Biochemist: What are the two sequences?

Structural biologist: The target is TonB, an energy transducer from Flavobacterium, possibly just one domain of it: MKRILTQSFVLVILIFMSTKSMAQENTSKDEDRPLEMKVDSIEKKPDFPGGINKFYRFVGKNFKVPEKALKYGGKVKLQFIIEKDGTLSDIKAVEDIGYGTGEEAVRVIKLSPKWIPGSNNGLPVRVLYKLPITLTPAM

The starting design is a 70-residue minibinder: MPYAVINDEEKKDAFVKFFKKKGIFLIIIEEEEDGTYGIVAPYTDDEEISDEEFEKLYKEFLEEYKKLKQ

Biochemist: Where do they meet?

Structural biologist: The binder's second strand pairs with a target strand, with binder Leu26, Ile28 and Glu30 making backbone hydrogen bonds to target Thr136, Thr134 and Pro132. Between them, binder Phe25, Ile27 and Ile29 face a hydrophobic surface that includes target Tyr56, Val59, Phe63, Val65, Leu70, Leu131 and Leu135. All structures and outcomes here are computed predictions, untested by experiment.

Biochemist: Take that design as the parent. What happens with Val16 to Glu, Phe25 to Lys and Glu30 to Ile?

Structural biologist: A large predicted loss. Glu16 adds a hydrogen bond to target Thr136, but Lys25 gives up the ring's broad hydrophobic packing. Ile30 trades its bond to target Pro132 for contact with Tyr56, Val59 and Leu131, and the strand pairing slips. No single mutation can be blamed.

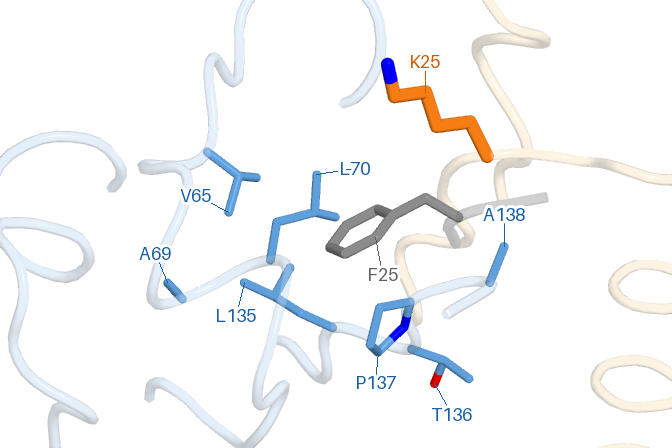
Binder Phe25 to Lys near target Val65, Leu70 and Leu135, with the old side chain gray, the new one orange and target residues blue. In every panel, a dashed line is a polar contact in that particular model; the discussion ignores those that don't recur across predictions.

Biochemist: And Ile28 to Asn with Pro42 to Leu?

Structural biologist: That variant ranks far lower. In the parent, Ile28 rests on target Thr134 and Thr136, and Pro42 on target Val65. The new complex is too uncertain to read, though asparagine generally suits a strand less well than isoleucine.

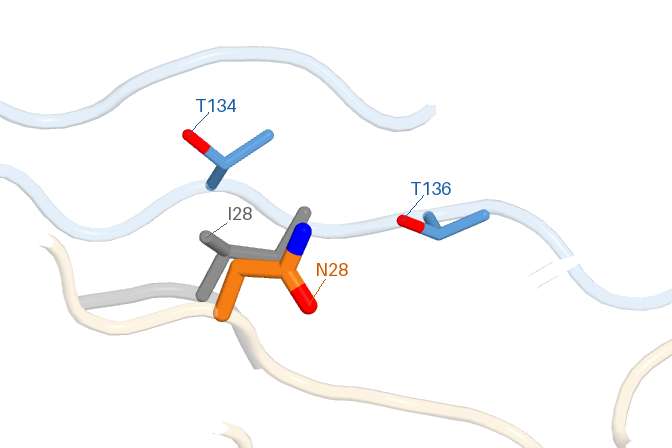
Binder Ile28 to Asn beside target Thr134 and Thr136.

Biochemist: What about Glu30 to Ile with Glu33 to Tyr?

Structural biologist: The pair is predicted to be very harmful. Ile30 again leaves target Pro132 for the hydrophobic patch, while Tyr33 exchanges target Val39 for Met37, Lys45 and Tyr129. The binder shifts, pulling its Phe25 off target Val65, Ala69 and Leu70.

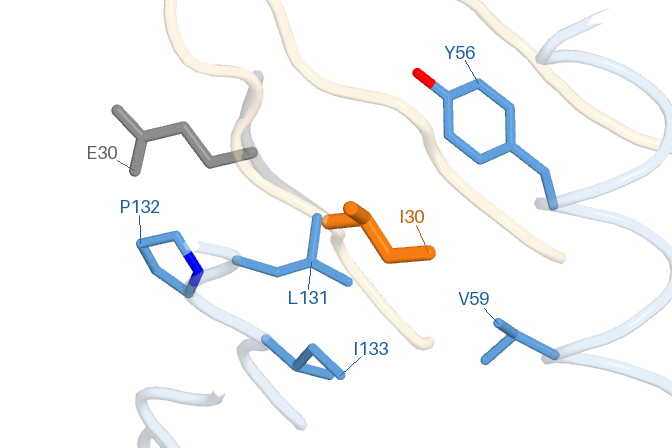
Binder Glu30 to Ile with target Tyr56, Val59, Leu131 and Pro132.

Biochemist: Phe25 to Val, together with Asp45 to His?

Structural biologist: Predicted to be harmless, with no real gain, so the parent stays. Of the ring's target partners, the smaller Val25 keeps only Val65 and Leu70. His45 reaches target Leu70, whereas the aspartate had no lasting contact, and may compensate.

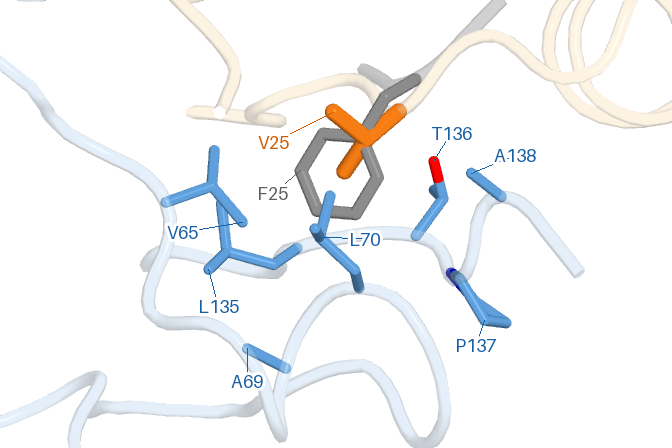
Binder Phe25 to Val near target Val65, Ala69 and Leu70.

Biochemist: How do Val5 to Ser and Ile27 to Asn fare?

Structural biologist: The expected result is a much weaker binder. Val5 lies against target Tyr56, and Ile27 against target Phe63 and Leu135. Polar replacements probably suit those greasy surfaces poorly, but there is no reliable arrangement to inspect.

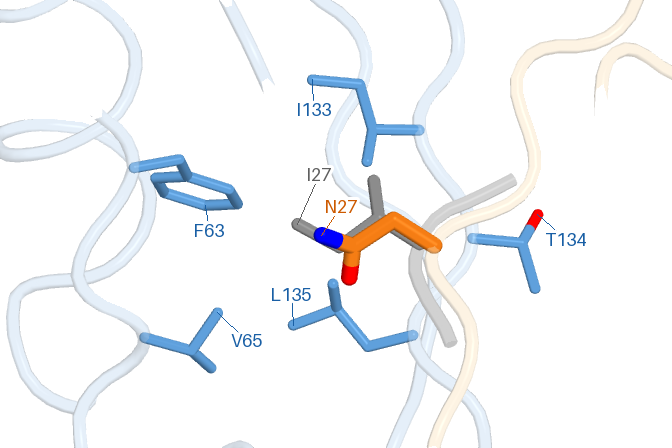
Binder Ile27 to Asn near target Phe63 and Leu135.

Biochemist: And Glu30 to Phe alone?

Structural biologist: It ranks lower. The backbone bond to target Pro132 goes, the ring settles on target Tyr56, Val59, Leu131 and Ile133, and the pairing shifts. As with isoleucine, I infer that a hydrophobic residue here competes for the patch binder Ile29 normally fills, dragging the strand out of register.

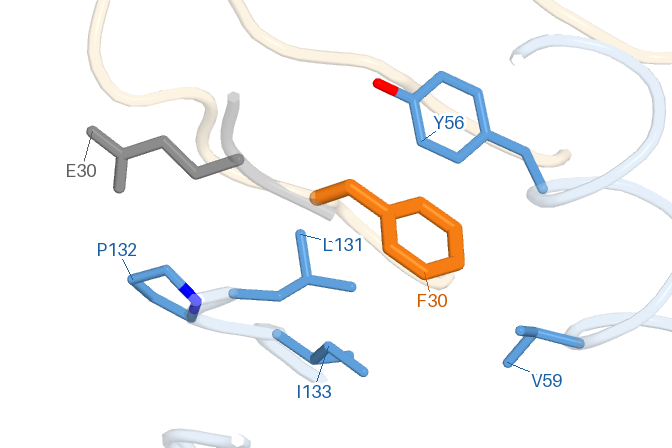
Binder Glu30 to Phe with target Tyr56, Val59, Leu131 and Ile133.

Biochemist: What of Gly23 to Asp, Glu31 to Ile and Glu33 to Lys?

Structural biologist: Together they bring a large predicted loss. Asp23 drops glycine's faint contact with target Ala138, and Lys33 forms a salt bridge with target Asp47. Ile31 abandons the hydrogen bond to target Tyr129 for that same hydrophobic patch, and the binder moves, perhaps for a similar reason.

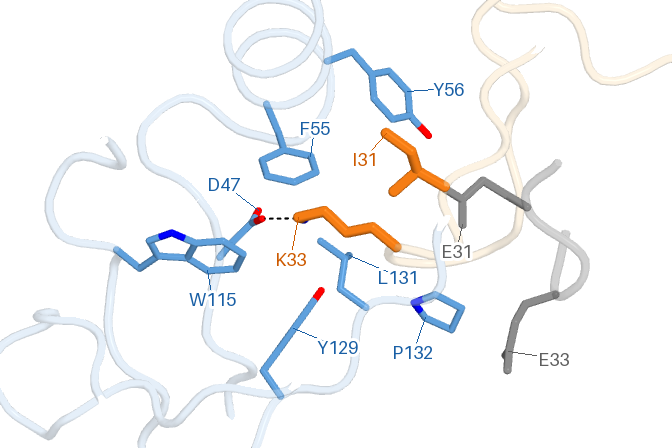
Binder Glu31 to Ile and Glu33 to Lys near target Asp47, Tyr56 and Tyr129, with the old binder laid onto the new pose.

Biochemist: Ile28 to Phe with Glu33 to Met?

Structural biologist: This one ranks far below the parent. Phe28 keeps isoleucine's contacts, and Met33 moves from target Val39 to Met37 and Lys45. Elsewhere, binder Tyr3 loses target Tyr56, and binder Phe25 loses target Val65 and Ala69, so the damage may be indirect.

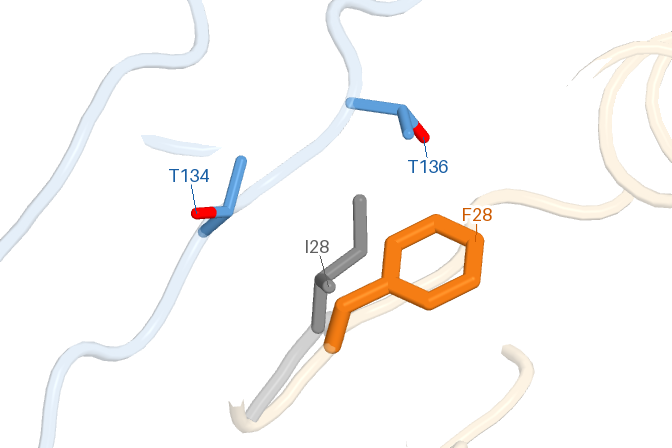
Binder Ile28 to Phe beside target Thr134 and Thr136.

Biochemist: Suppose we combine Met1 to His, Leu26 to Asn and Glu30 to Gln.

Structural biologist: That is predicted to be very harmful. Met1 only grazes the target, but Leu26 and Glu30 hold the two ends of the strand pairing. Disturbing them might loosen it, though the variant's placement is too doubtful to tell.

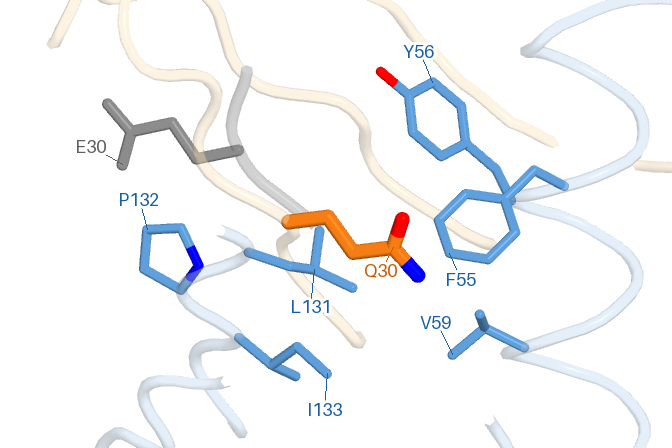
Binder Glu30 to Gln near target Leu131, Pro132 and Ile133.

Biochemist: And Met1 to Gln, Lys20 to Met and Ile27 to Tyr?

Structural biologist: The prediction is a much weaker binder, with no dependable docking. In the parent, Lys20 touches target Met139, and Ile27 fits against target Phe63 and Leu135. Tyrosine may be too bulky or polar there, but it is not tested alone.

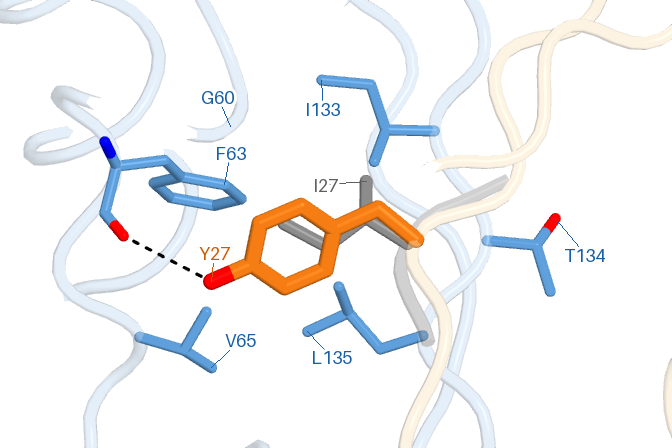
Binder Ile27 to Tyr near target Phe63, Val65 and Leu135.

Biochemist: What do Val5 to Ile and Glu31 to Gln do?

Structural biologist: They give a predicted gain, and this variant becomes the parent. Ile5 stays on target Tyr56 with a larger hydrophobic side chain. Gln31 keeps the hydrogen bond to target Tyr129 and adds one to Tyr56. Either mutation could be responsible.

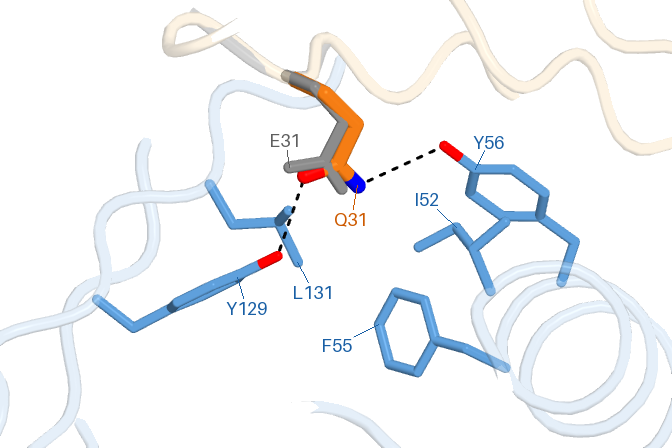
Binder Glu31 to Gln with target Tyr56 and Tyr129.

Biochemist: From there, Met1 to Glu, Ile28 to Val and Pro42 to Lys?

Structural biologist: The variant ranks higher, and all three are carried forward. Glu1 retains only target Gly60, and Val28 keeps its backbone bond to target Thr134 while letting go of Thr136. Where proline touched target Val65, Lys42 hydrogen bonds to the backbone of target Gly60 and Phe63. An amine suits exposed carbonyls, though the credit cannot be divided.

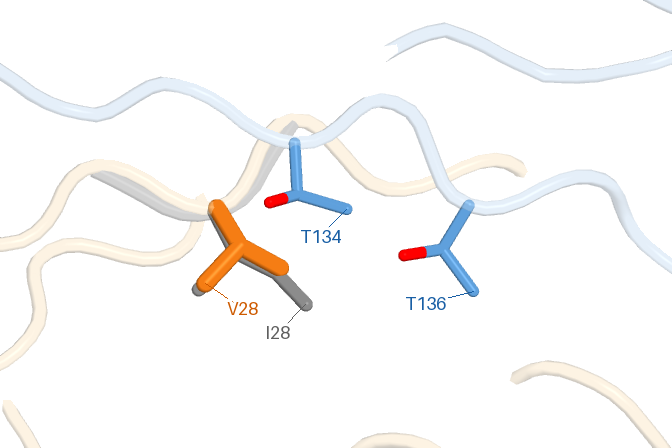
Binder Ile28 to Val beside target Thr134 and Thr136.

Biochemist: What about Ile24 to Val?

Structural biologist: It is predicted to be helpful and joins the parent. Both side chains merely brush target Thr136 and Ala138. Binder Glu33 picks up target Met37 while binder Lys21 loses target Met139, so the contacts offer no clear explanation.

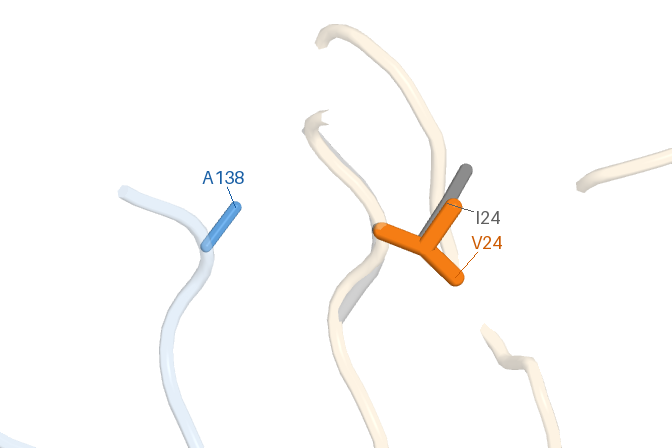
Binder Ile24 to Val near target Ala138.

Biochemist: And reverting Val28 to Ile and Gln31 to Glu?

Structural biologist: That is expected to be a weaker binder. Ile28 adds packing on target Thr134, and Glu31 bonds to both target tyrosines just as glutamine does, while binder Val16 loses target Thr136. At least one of Val28 and Gln31 seems to matter, for reasons these contacts leave unclear.

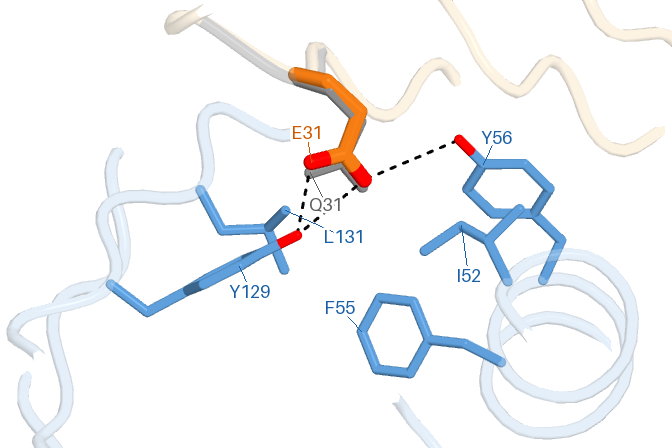
Binder Gln31 to Glu with target Tyr56 and Tyr129.

Biochemist: Val28 to Phe on its own?

Structural biologist: The predicted loss is large. The ring adds contact with target Thr134 and Thr136, yet binder Tyr3 comes off target Tyr56 and Arg57. Both Phe28 variants lose that Tyr56 contact, suggesting that bulk here upsets how the rest of the binder sits.

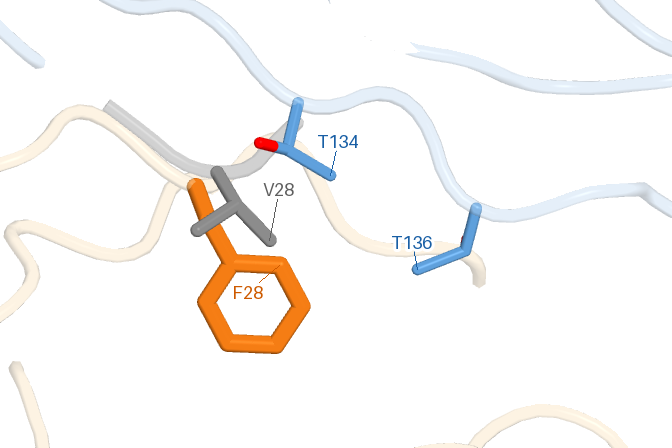
Binder Val28 to Phe beside target Thr134 and Thr136.

Biochemist: How about Leu26 to Ile?

Structural biologist: It ranks lower, although the backbone bond to target Thr136 survives. Branching nearer the backbone might alter the binder's own packing, but the contacts do not account for it.

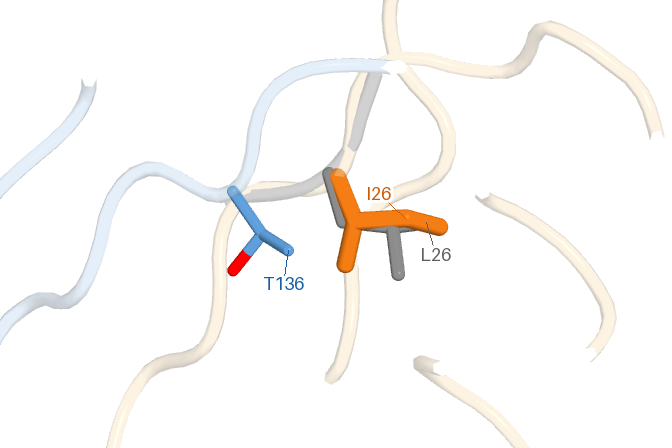
Binder Leu26 to Ile beside target Thr136.

Biochemist: And Glu1 to Asp, Gly23 to Ser and Phe25 to Tyr?

Structural biologist: They are predicted to be very harmful. Asp1 stays on target Gly60, Ser23 makes no steady contact, and Tyr25 keeps only target Val65 and Leu70. Val25 showed that same reduced footprint without a penalty, so the added hydroxyl or the loss of the flexible glycine may matter more.

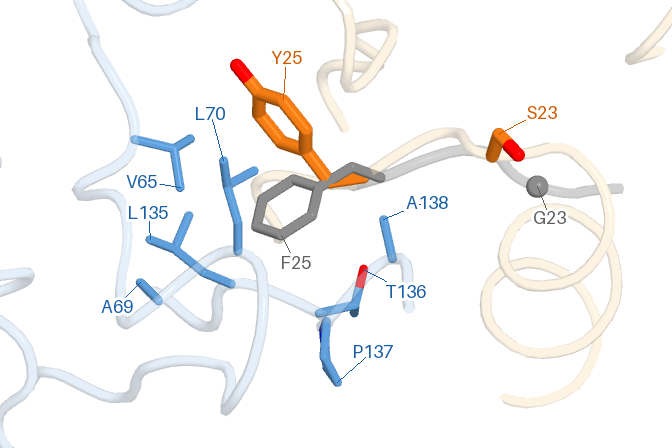
Binder Phe25 to Tyr and Gly23 to Ser near target Val65, Leu70 and Ala138.

Biochemist: Which design is best overall?

Structural biologist: The parent carrying Met1 to Glu, Val5 to Ile, Ile24 to Val, Ile28 to Val, Glu31 to Gln and Pro42 to Lys. It ranks far higher than the start, with a confidently predicted interface: EPYAIINDEEKKDAFVKFFKKKGVFLIVIEQEEDGTYGIVAKYTDDEEISDEEFEKLYKEFLEEYKKLKQ

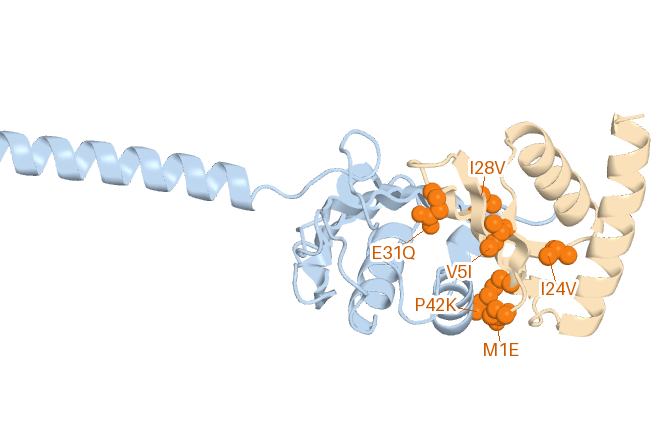
The final complex, with the target pale blue, the binder pale orange and side chains that differ from the start as orange spheres.

Biochemist: So what does this target want from a binder?

Structural biologist: The predictions favor a strand held in register, with binder Leu26, Val28 and Glu30 bonded to the backbone of target Thr136, Thr134 and Pro132. Binder Phe25, Ile27 and Ile29 supply the hydrophobic face, while binder Tyr3 and Ile5 cover target Tyr56. Polar partners complete the edges: binder Gln31 for target Tyr56 and Tyr129, and binder Lys42 for the target backbone at Gly60 and Phe63.

They also favor a small branched side chain at binder position 28, valine at 24 and leucine at 26. Avoid an aromatic ring at 28 and hydrophobic residues at 30. On evidence from combined mutations only, also avoid a hydrophobic residue at 31, polar groups at 25 or 27, and replacing Gly23.